Mutating a nanobody against a bacterial secondary thiamine-phosphate synthase

The target was a bacterial secondary thiamine-phosphate synthase enzyme.

Target sequence: MRLIRAELELHTHEAFEVQDVTAAVLRQVERAGLRDGLVHIASRHTTAAVVINEYEPNLLEDLGRWLRDIVPAGGWKHDALARSLPGEPENTRAHLAAMLLGPSQTVAVSGGALALGTWQRLLFVELDGPRRRSLALTLWGEFARGAEKEG

Starting nanobody, numbered sequentially along the chain: QVQLVESGGGLVQAGGSLRLSCAASGSILRILEMGWYRQAPGKQRELVAVITSDGSTYYADSVEGRSTISSDNAKNTVYLQLSSLKPEDTAVYYCNAAALVRGGPPLLRLYWGQGTQVTVSS

In silico complex, binder last:
């Protein structure tokens, strides 16, 4: 059993945005030579999330609407930091939405493939964009012989 | 099982253009992404361009402004138009797909074509 760390860099362009990172994660699994094990995908940002669901435009719009309905604008004590510091955004809604959705996911790897259901995608959810973001990947398990030599 | 067949490679003079095609066939349930990689002699395989099933594209810096990737989703086919070709574009070009196959556990895999040679003469 070995552990390899990797990182994906992302640019987001809207305040709320969902990017499908499934293929990018699969490319990292293949590059590292992970055959059987787990990949952990984590945001280290307090205003973004990682979820697994369908990548379908109407569902993604419904997600945005649902989050706005659950976490209403205004009245949040955390926004006091923005009012006391020039240039700080009032983004408590993004923090709360990120807490609801969660910062990370784990996917099994079998024979070098991601074990995802037919409609499942790894989704990065931007809640306070546009921003430069990153995902930390931890790959753990059995690797192909010689994979460490390319490392 | 997925099979990728590239076509459109060949010999071309510097400043010229080529259009590469790649058709995916087999027991395909879904294709999430298709793309092109290349490998010059003595170099590592590098990404050239990708297109996702929603039409989003990404290009490597080395071909930005000189290439266009497109797809015909009805035919499971991806195209790469290369223009203003330079001798350093000489490489074997590989088609790639991230896909799910029918009739088994849902395992997302990368599939690769055999490659097509592109040679750019000065």
């Amino acid at each position: 059993m070995r552990l390899i760390r990797a990182e994906l860099e992302l640019h987001t362009h809207e305040a709320f945005e969902v990017q499908d990172v499934t293929a990018a994660v699969l490319r990292q699994v293949e590059r590292a030579g992970l055959r059987d094990g787990l990949v952990h995908i984590a945001s280290r940002h307090t205003t973004a999330a990682v979820v697994i669901n369908e990548y379908e435009p109407n569902l993604l719009e419904d997600l945005g609407r649902w989050l706005r309905d659950i976490v209403p604008a205004g009245g949040w004590k955390h926004d006091a930091l923005a009012r006391s510091l020039p240039g700080e955004p009032e983004n408590t809604r993004a923090h709360l939405a990120a807490m609801l959705l969660g910062p990370s996911q784990t996917v099994a790897v079998s024979g070098g493939a991601l074990a995802l259901g037919t409609w499942q995608r790894l989704l990065f959810v931007e809640l306070d964009g546009p921003r430069r973001r990153s995902l930390a990947l931890t790959l753990w398990g059995e690797f192909a012989r010689g994979a460490e030599k390319e490392g | 099982q997925v099979q990728l067949v590239e076509s459109g490679g060949g010999l071309v003079q510097a400043g010229g253009s080529l259009r590469l095609s790649c058709a995916a066939s087999g027991s395909i349930l879904r294709i999430l992404e298709m793309g092109w990689y290349r490998q010059a002699p003595g170099k590592q395989r590098e990404l050239v361009a990708v297109i996702t099933s929603d039409g989003s594209t990404y290009y490597a810096d080395s071909v930005e402004g000189r290439s266009t990737i497109s797809s015909d989703n009805a035919k499971n086919t991806v195209y790469l138009q290369l223009s203003s070709l330079k001798p350093e574009d000489t490489a074997v070009y590989y088609c790639n797909a991230a896909a799910l196959v029918r009739g088994g556990p849902p395992l997302l895999r990368l599939y690769w074509g055999q490659g097509t040679q592109v040679t750019v003469s000065s």

Nothing was tested at the bench, so all structures and effects on binding are computed predictions.

The first candidate combined S53D and D54S in CDR2 with P106E in CDR3. Binder S53 had no stable partner, D54 hydrogen-bonded to target Y55, and P106 rested on target loop residues L116 and G117. With these mutations, binding was predicted to be better, and this became the current lead. D53 formed a salt bridge with target R121, while S54 only grazed Y55. E106 made a backbone hydrogen bond with L116, lay against G117 and T118, and hydrogen-bonded to the T118 side chain and backbone. Either new polar anchor could have outweighed the lost bond to Y55.

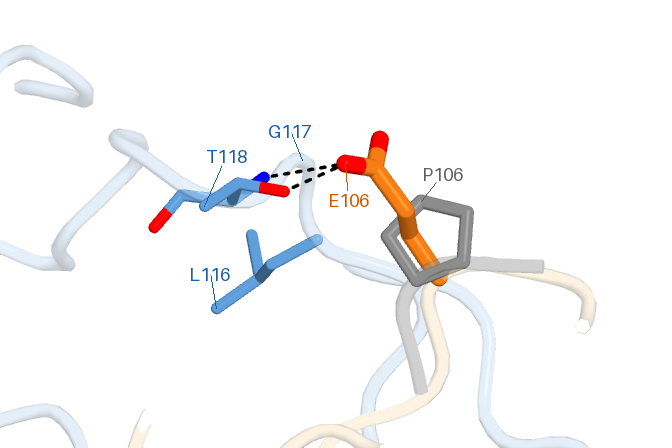
P106E beside target L116, G117 and T118, with the old side chain gray, the new one orange and target residues blue. These views use one predicted model apiece and draw its polar contacts as dashes; a bond that most other predictions lack is treated as absent in the text.

Next came L29P with D53G. Binder L29 in CDR1 had leaned on target T118, and D53 held the bridge to R121. Predicted binding strength was far lower than for the current lead. The variant could not be placed reliably on the target, leaving no contacts to interpret. Proline may have distorted CDR1, while glycine removed a charge and may have loosened CDR2.

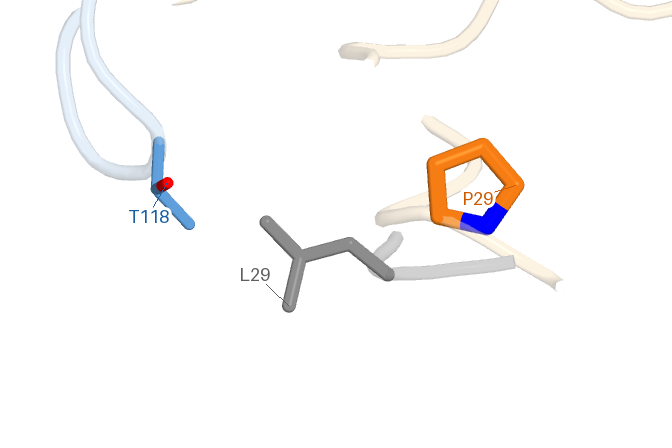
L29P near target T118, with the variant overlaid on the earlier design's pose.

L32F enlarged a CDR1 leucine that sat against target T22 and R121. The modelled binding outlook was negative. Phenylalanine touched the same residues, so the contacts did not explain the drop, though a rigid ring may have fitted less comfortably than an aliphatic chain.

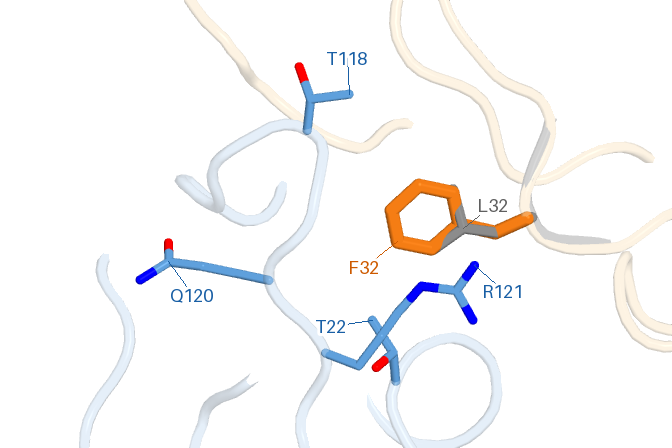
L32F among target T22, T118, Q120 and R121.

V50T was paired with R109I. Binder V50 had only brushed target R27, whereas R109 in CDR3 hydrogen-bonded to the target G111 backbone and lay on A113. With both mutations, binding was expected to be much poorer. T50 remained marginal, and I109 kept A113 but lost the hydrogen bond, which its side chain could not donate. That was the visible suspect, although a polar residue at 50 might also have unsettled the nanobody itself.

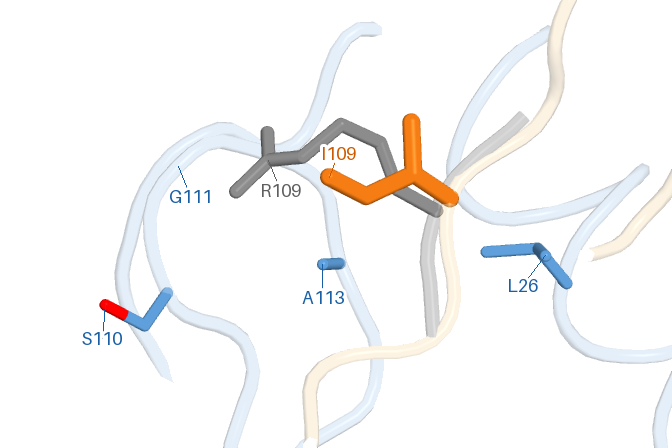
R109I with target L26, S110, G111 and A113.

D53S restored the starting serine at the binder position that paired with target R121. Computed binding strength came out lower than for the current lead. Serine found no lasting partner. Because this mutation stood alone, it suggested that an acid facing R121 contributed in its own right.

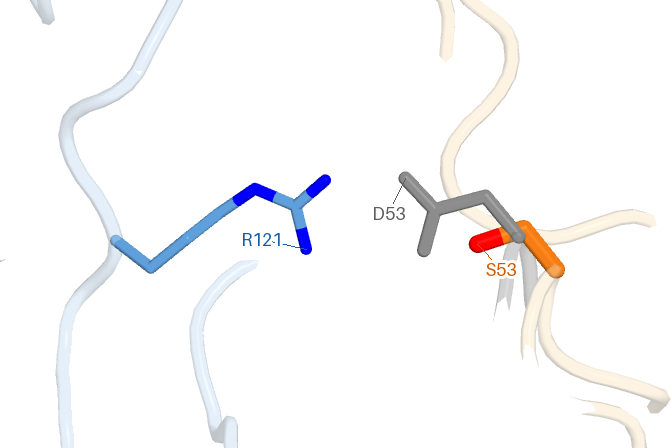
D53S opposite target R121.

Another candidate changed a CDR3 stretch with L108I, R109H and L110Q. Binder L108 had touched target L26 and L114 and paired backbones with L114, R109 engaged G111 and A113, and L110 covered target helix residues L26, R27 and E30. The predicted outlook for binding was strongly negative. No trustworthy bound arrangement emerged. Altering adjacent contact residues together may have dislodged the loop, but no single mutation could be blamed.

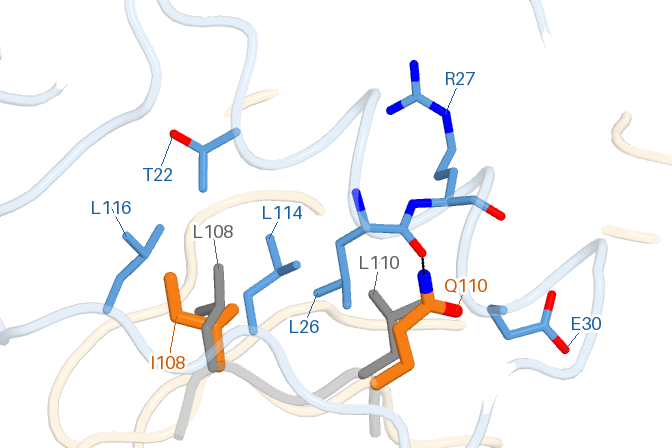
L108I and L110Q with target T22, L26, R27, E30, L114 and L116.

L110S by itself shrank the binder leucine lying across target L26, R27 and E30. With this mutation, binding was predicted to improve, and it was carried into the current lead. Serine exchanged that packing for a hydrogen bond to E30. With charged R27 and E30 lining this part of the helix, a hydroxyl probably suited it better than a purely greasy side chain.

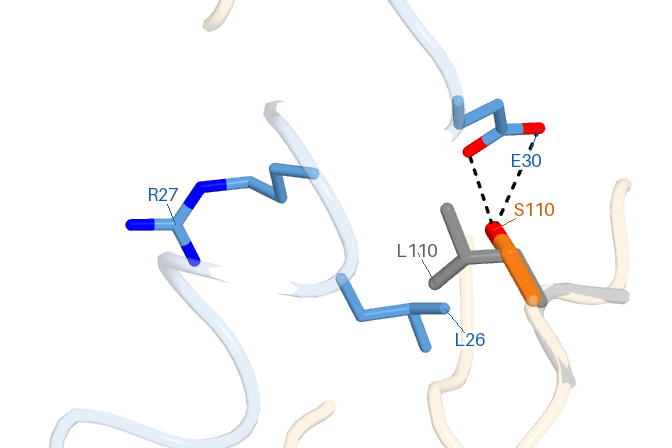
L110S against target L26, R27 and E30.

L108I was then tried alone, at the binder leucine contacting target L26 and L114. Modelled binding strength was about level with the current lead, which kept leucine. Isoleucine preserved the backbone bond to L114 and shifted its packing to target L116. Binder L29 lost its contact with T118, and E106 its backbone bond with L116. Either isomer seemed acceptable, so L108I alone was unlikely to explain the earlier triple mutant.

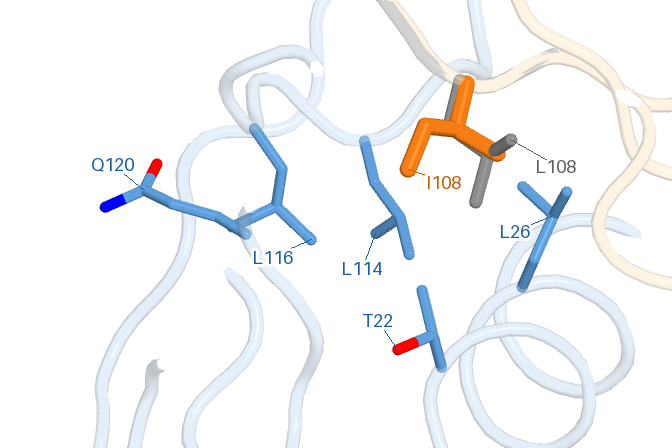
L108I among target T22, L26, L114, L116 and Q120.

L32I arrived with Y58N. Binder L32 had rested on target T22 and R121, and Y58 in CDR2 had no persistent contact. The computed binding outlook was positive, and both mutations joined the current lead. I32 kept those partners and added target A23, N58 just reached R27, and the backbone bond from binder E106 to L116 dropped out. Isoleucine's branching may have fitted the helix better than leucine or phenylalanine, but its share could not be separated from that of Y58N.

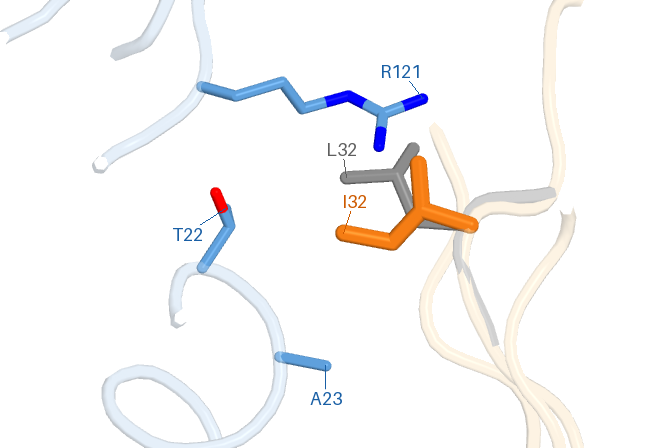
L32I beside target T22, A23 and R121.

V50I, N96D and L107F were made together. Binder V50 and N96 had been at the fringes of target R27 and E30, respectively, and L107 lay on target strand residues A113 and A115. With this set, binding was expected to be far poorer. I50 stayed peripheral, D96 had no stable contact, and F107 spread further onto target S110 and L114. Binder L47 also lost a contact with R27. An acid near E30 may have been repelled, and the ring's broader footprint did not rescue the combination.

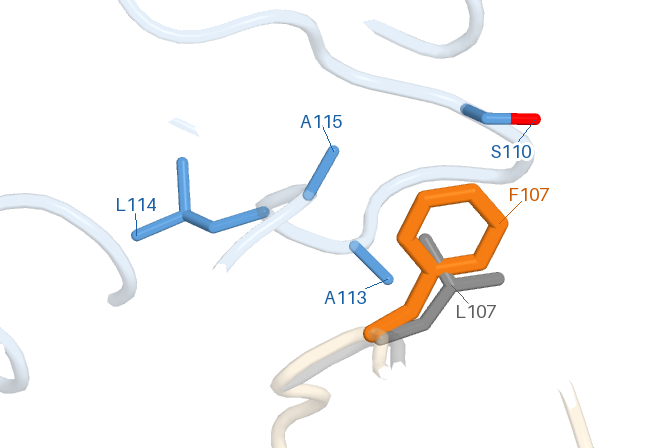
L107F over target S110, A113, L114 and A115.

S110Y replaced the binder serine that hydrogen-bonded to target E30. Predicted binding strength was comparable to that of the current lead, so serine stayed. Tyrosine covered L26, R27 and E30, but binder framework residue W112 lost its hydrogen bond and packing with E30. The added surface and the lost interactions plausibly cancelled out.

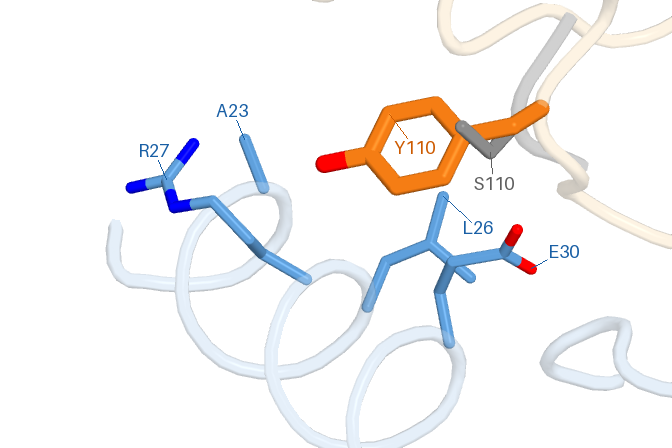
S110Y against target A23, L26, R27 and E30.

The next candidate carried L29F, N58F and S110V. Binder L29 had touched target T118, N58 skimmed R27, and S110 bonded to E30. The modelled outlook for binding was sharply negative. F29 reached target W119 as well as T118, F58 had no steady partner, and V110 sat on L26 and E30 without a hydrogen bond. Binder L47 again left R27. Losing the hydroxyl at 110 may have mattered, though either new ring could also have been costly.

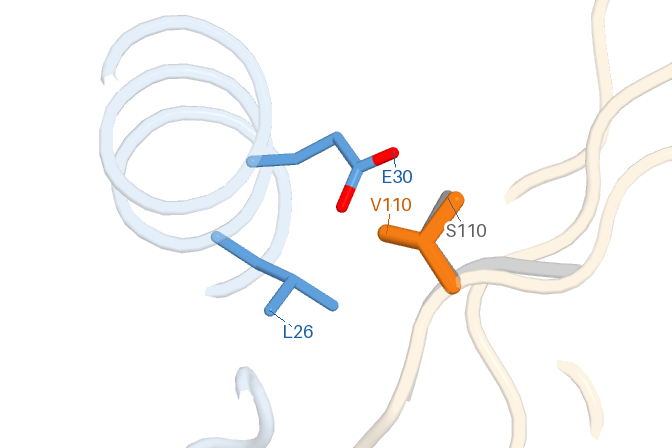
S110V beside target L26 and E30.

D53H was combined with R109A. Binder D53 had bridged to target R121 while lying near the like-charged D20, and R109 held G111 and A113. With these mutations, binding was predicted to be poorer. H53 made no lasting contact, and A109 only grazed target L26 and A113. Any relief from repulsion by D20 was apparently too small to repay the lost salt bridge and hydrogen bond.

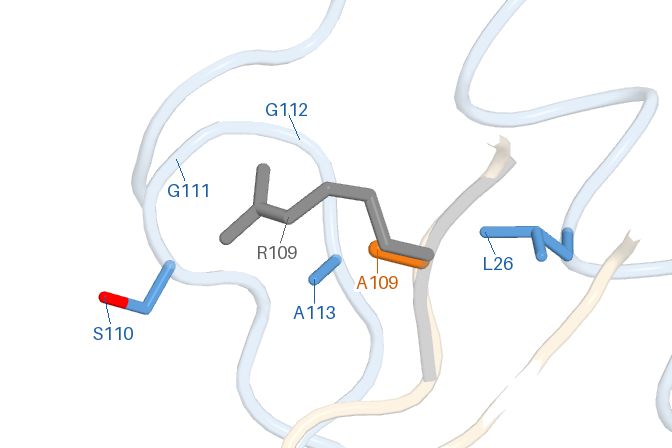
R109A with target L26, S110, G111, G112 and A113.

N96R lengthened a residue at the base of CDR3 that had scarcely reached target E30. Computed binding strength was higher than for the current lead, which this candidate replaced. R96 lay against target R27 despite their shared charge, and binder S110 gained a hydrogen bond from its backbone to E30. Binder L47 and W112 lost their contacts with R27 and E30, respectively. CDR3 may have settled more favorably on the helix, but these mixed changes did not clearly explain the gain.

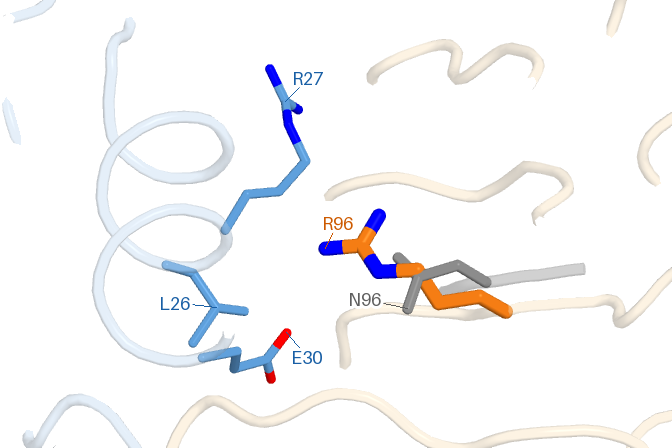
N96R near target L26, R27 and E30.

R30N was paired with L107I. Binder R30 had rested on target T118 and W119, close to the like-charged R121, and L107 covered A113 and A115. The predicted binding outlook was negative. N30 made only glancing contact with T118 and R121, while I107 added target L114. Binder R96 gained a salt bridge with E30, and E106 stopped packing against T118. Thinner coverage of the target loop around T118 may have outweighed the gains, though neither mutation was tested alone.

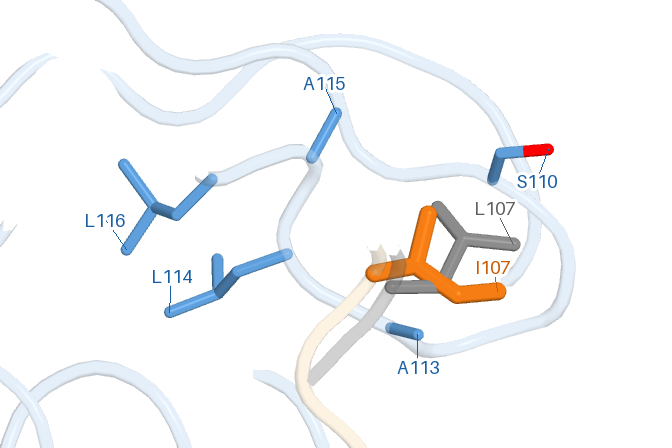
L107I over target S110, A113, L114, A115 and L116.

The best design overall was the N96R candidate, carrying L32I, S53D, D54S, Y58N, N96R, P106E and L110S. It was predicted to bind far better than the starting nanobody, with a confidently modelled interface. In it, binder E106 again had its backbone bond to target L116, while I32 packed only against R121.

Final sequence: QVQLVESGGGLVQAGGSLRLSCAASGSILRIIEMGWYRQAPGKQRELVAVITDSGSTNYADSVEGRSTISSDNAKNTVYLQLSSLKPEDTAVYYCRAAALVRGGPELLRSYWGQGTQVTVSS

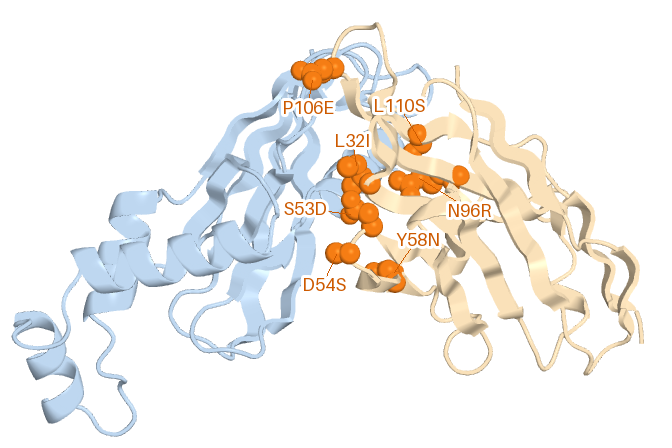
The whole final complex, with the target pale blue, the binder pale orange and side chains that differ from the start as orange spheres.

The predictions favored a binder whose CDR3 ran along target G111 to T118, with backbone hydrogen bonds to L114 and L116. In the binder, that meant glutamate at 106 to bond with T118, leucine at 107, leucine or isoleucine at 108, and arginine at 109 to reach the G111 backbone. Positions 106, 107 and 109 were only changed in combinations, so those preferences were less certain. Facing the target helix, the models favored serine or tyrosine at binder position 110 and arginine at 96, alongside the unmutated E33 bridging to R27. Target R121 was best met by aspartate at 53 and an aliphatic residue at 32, while binder L29, R30 and L100 covered the loop at T118.

The predictions argued against removing the acid at 53 or putting phenylalanine at 32. More tentatively, they disfavored replacing binder L29, R30 or R109, or placing an acid at 96. Extra hydrophobic contact alone was not a dependable route to better predicted binding.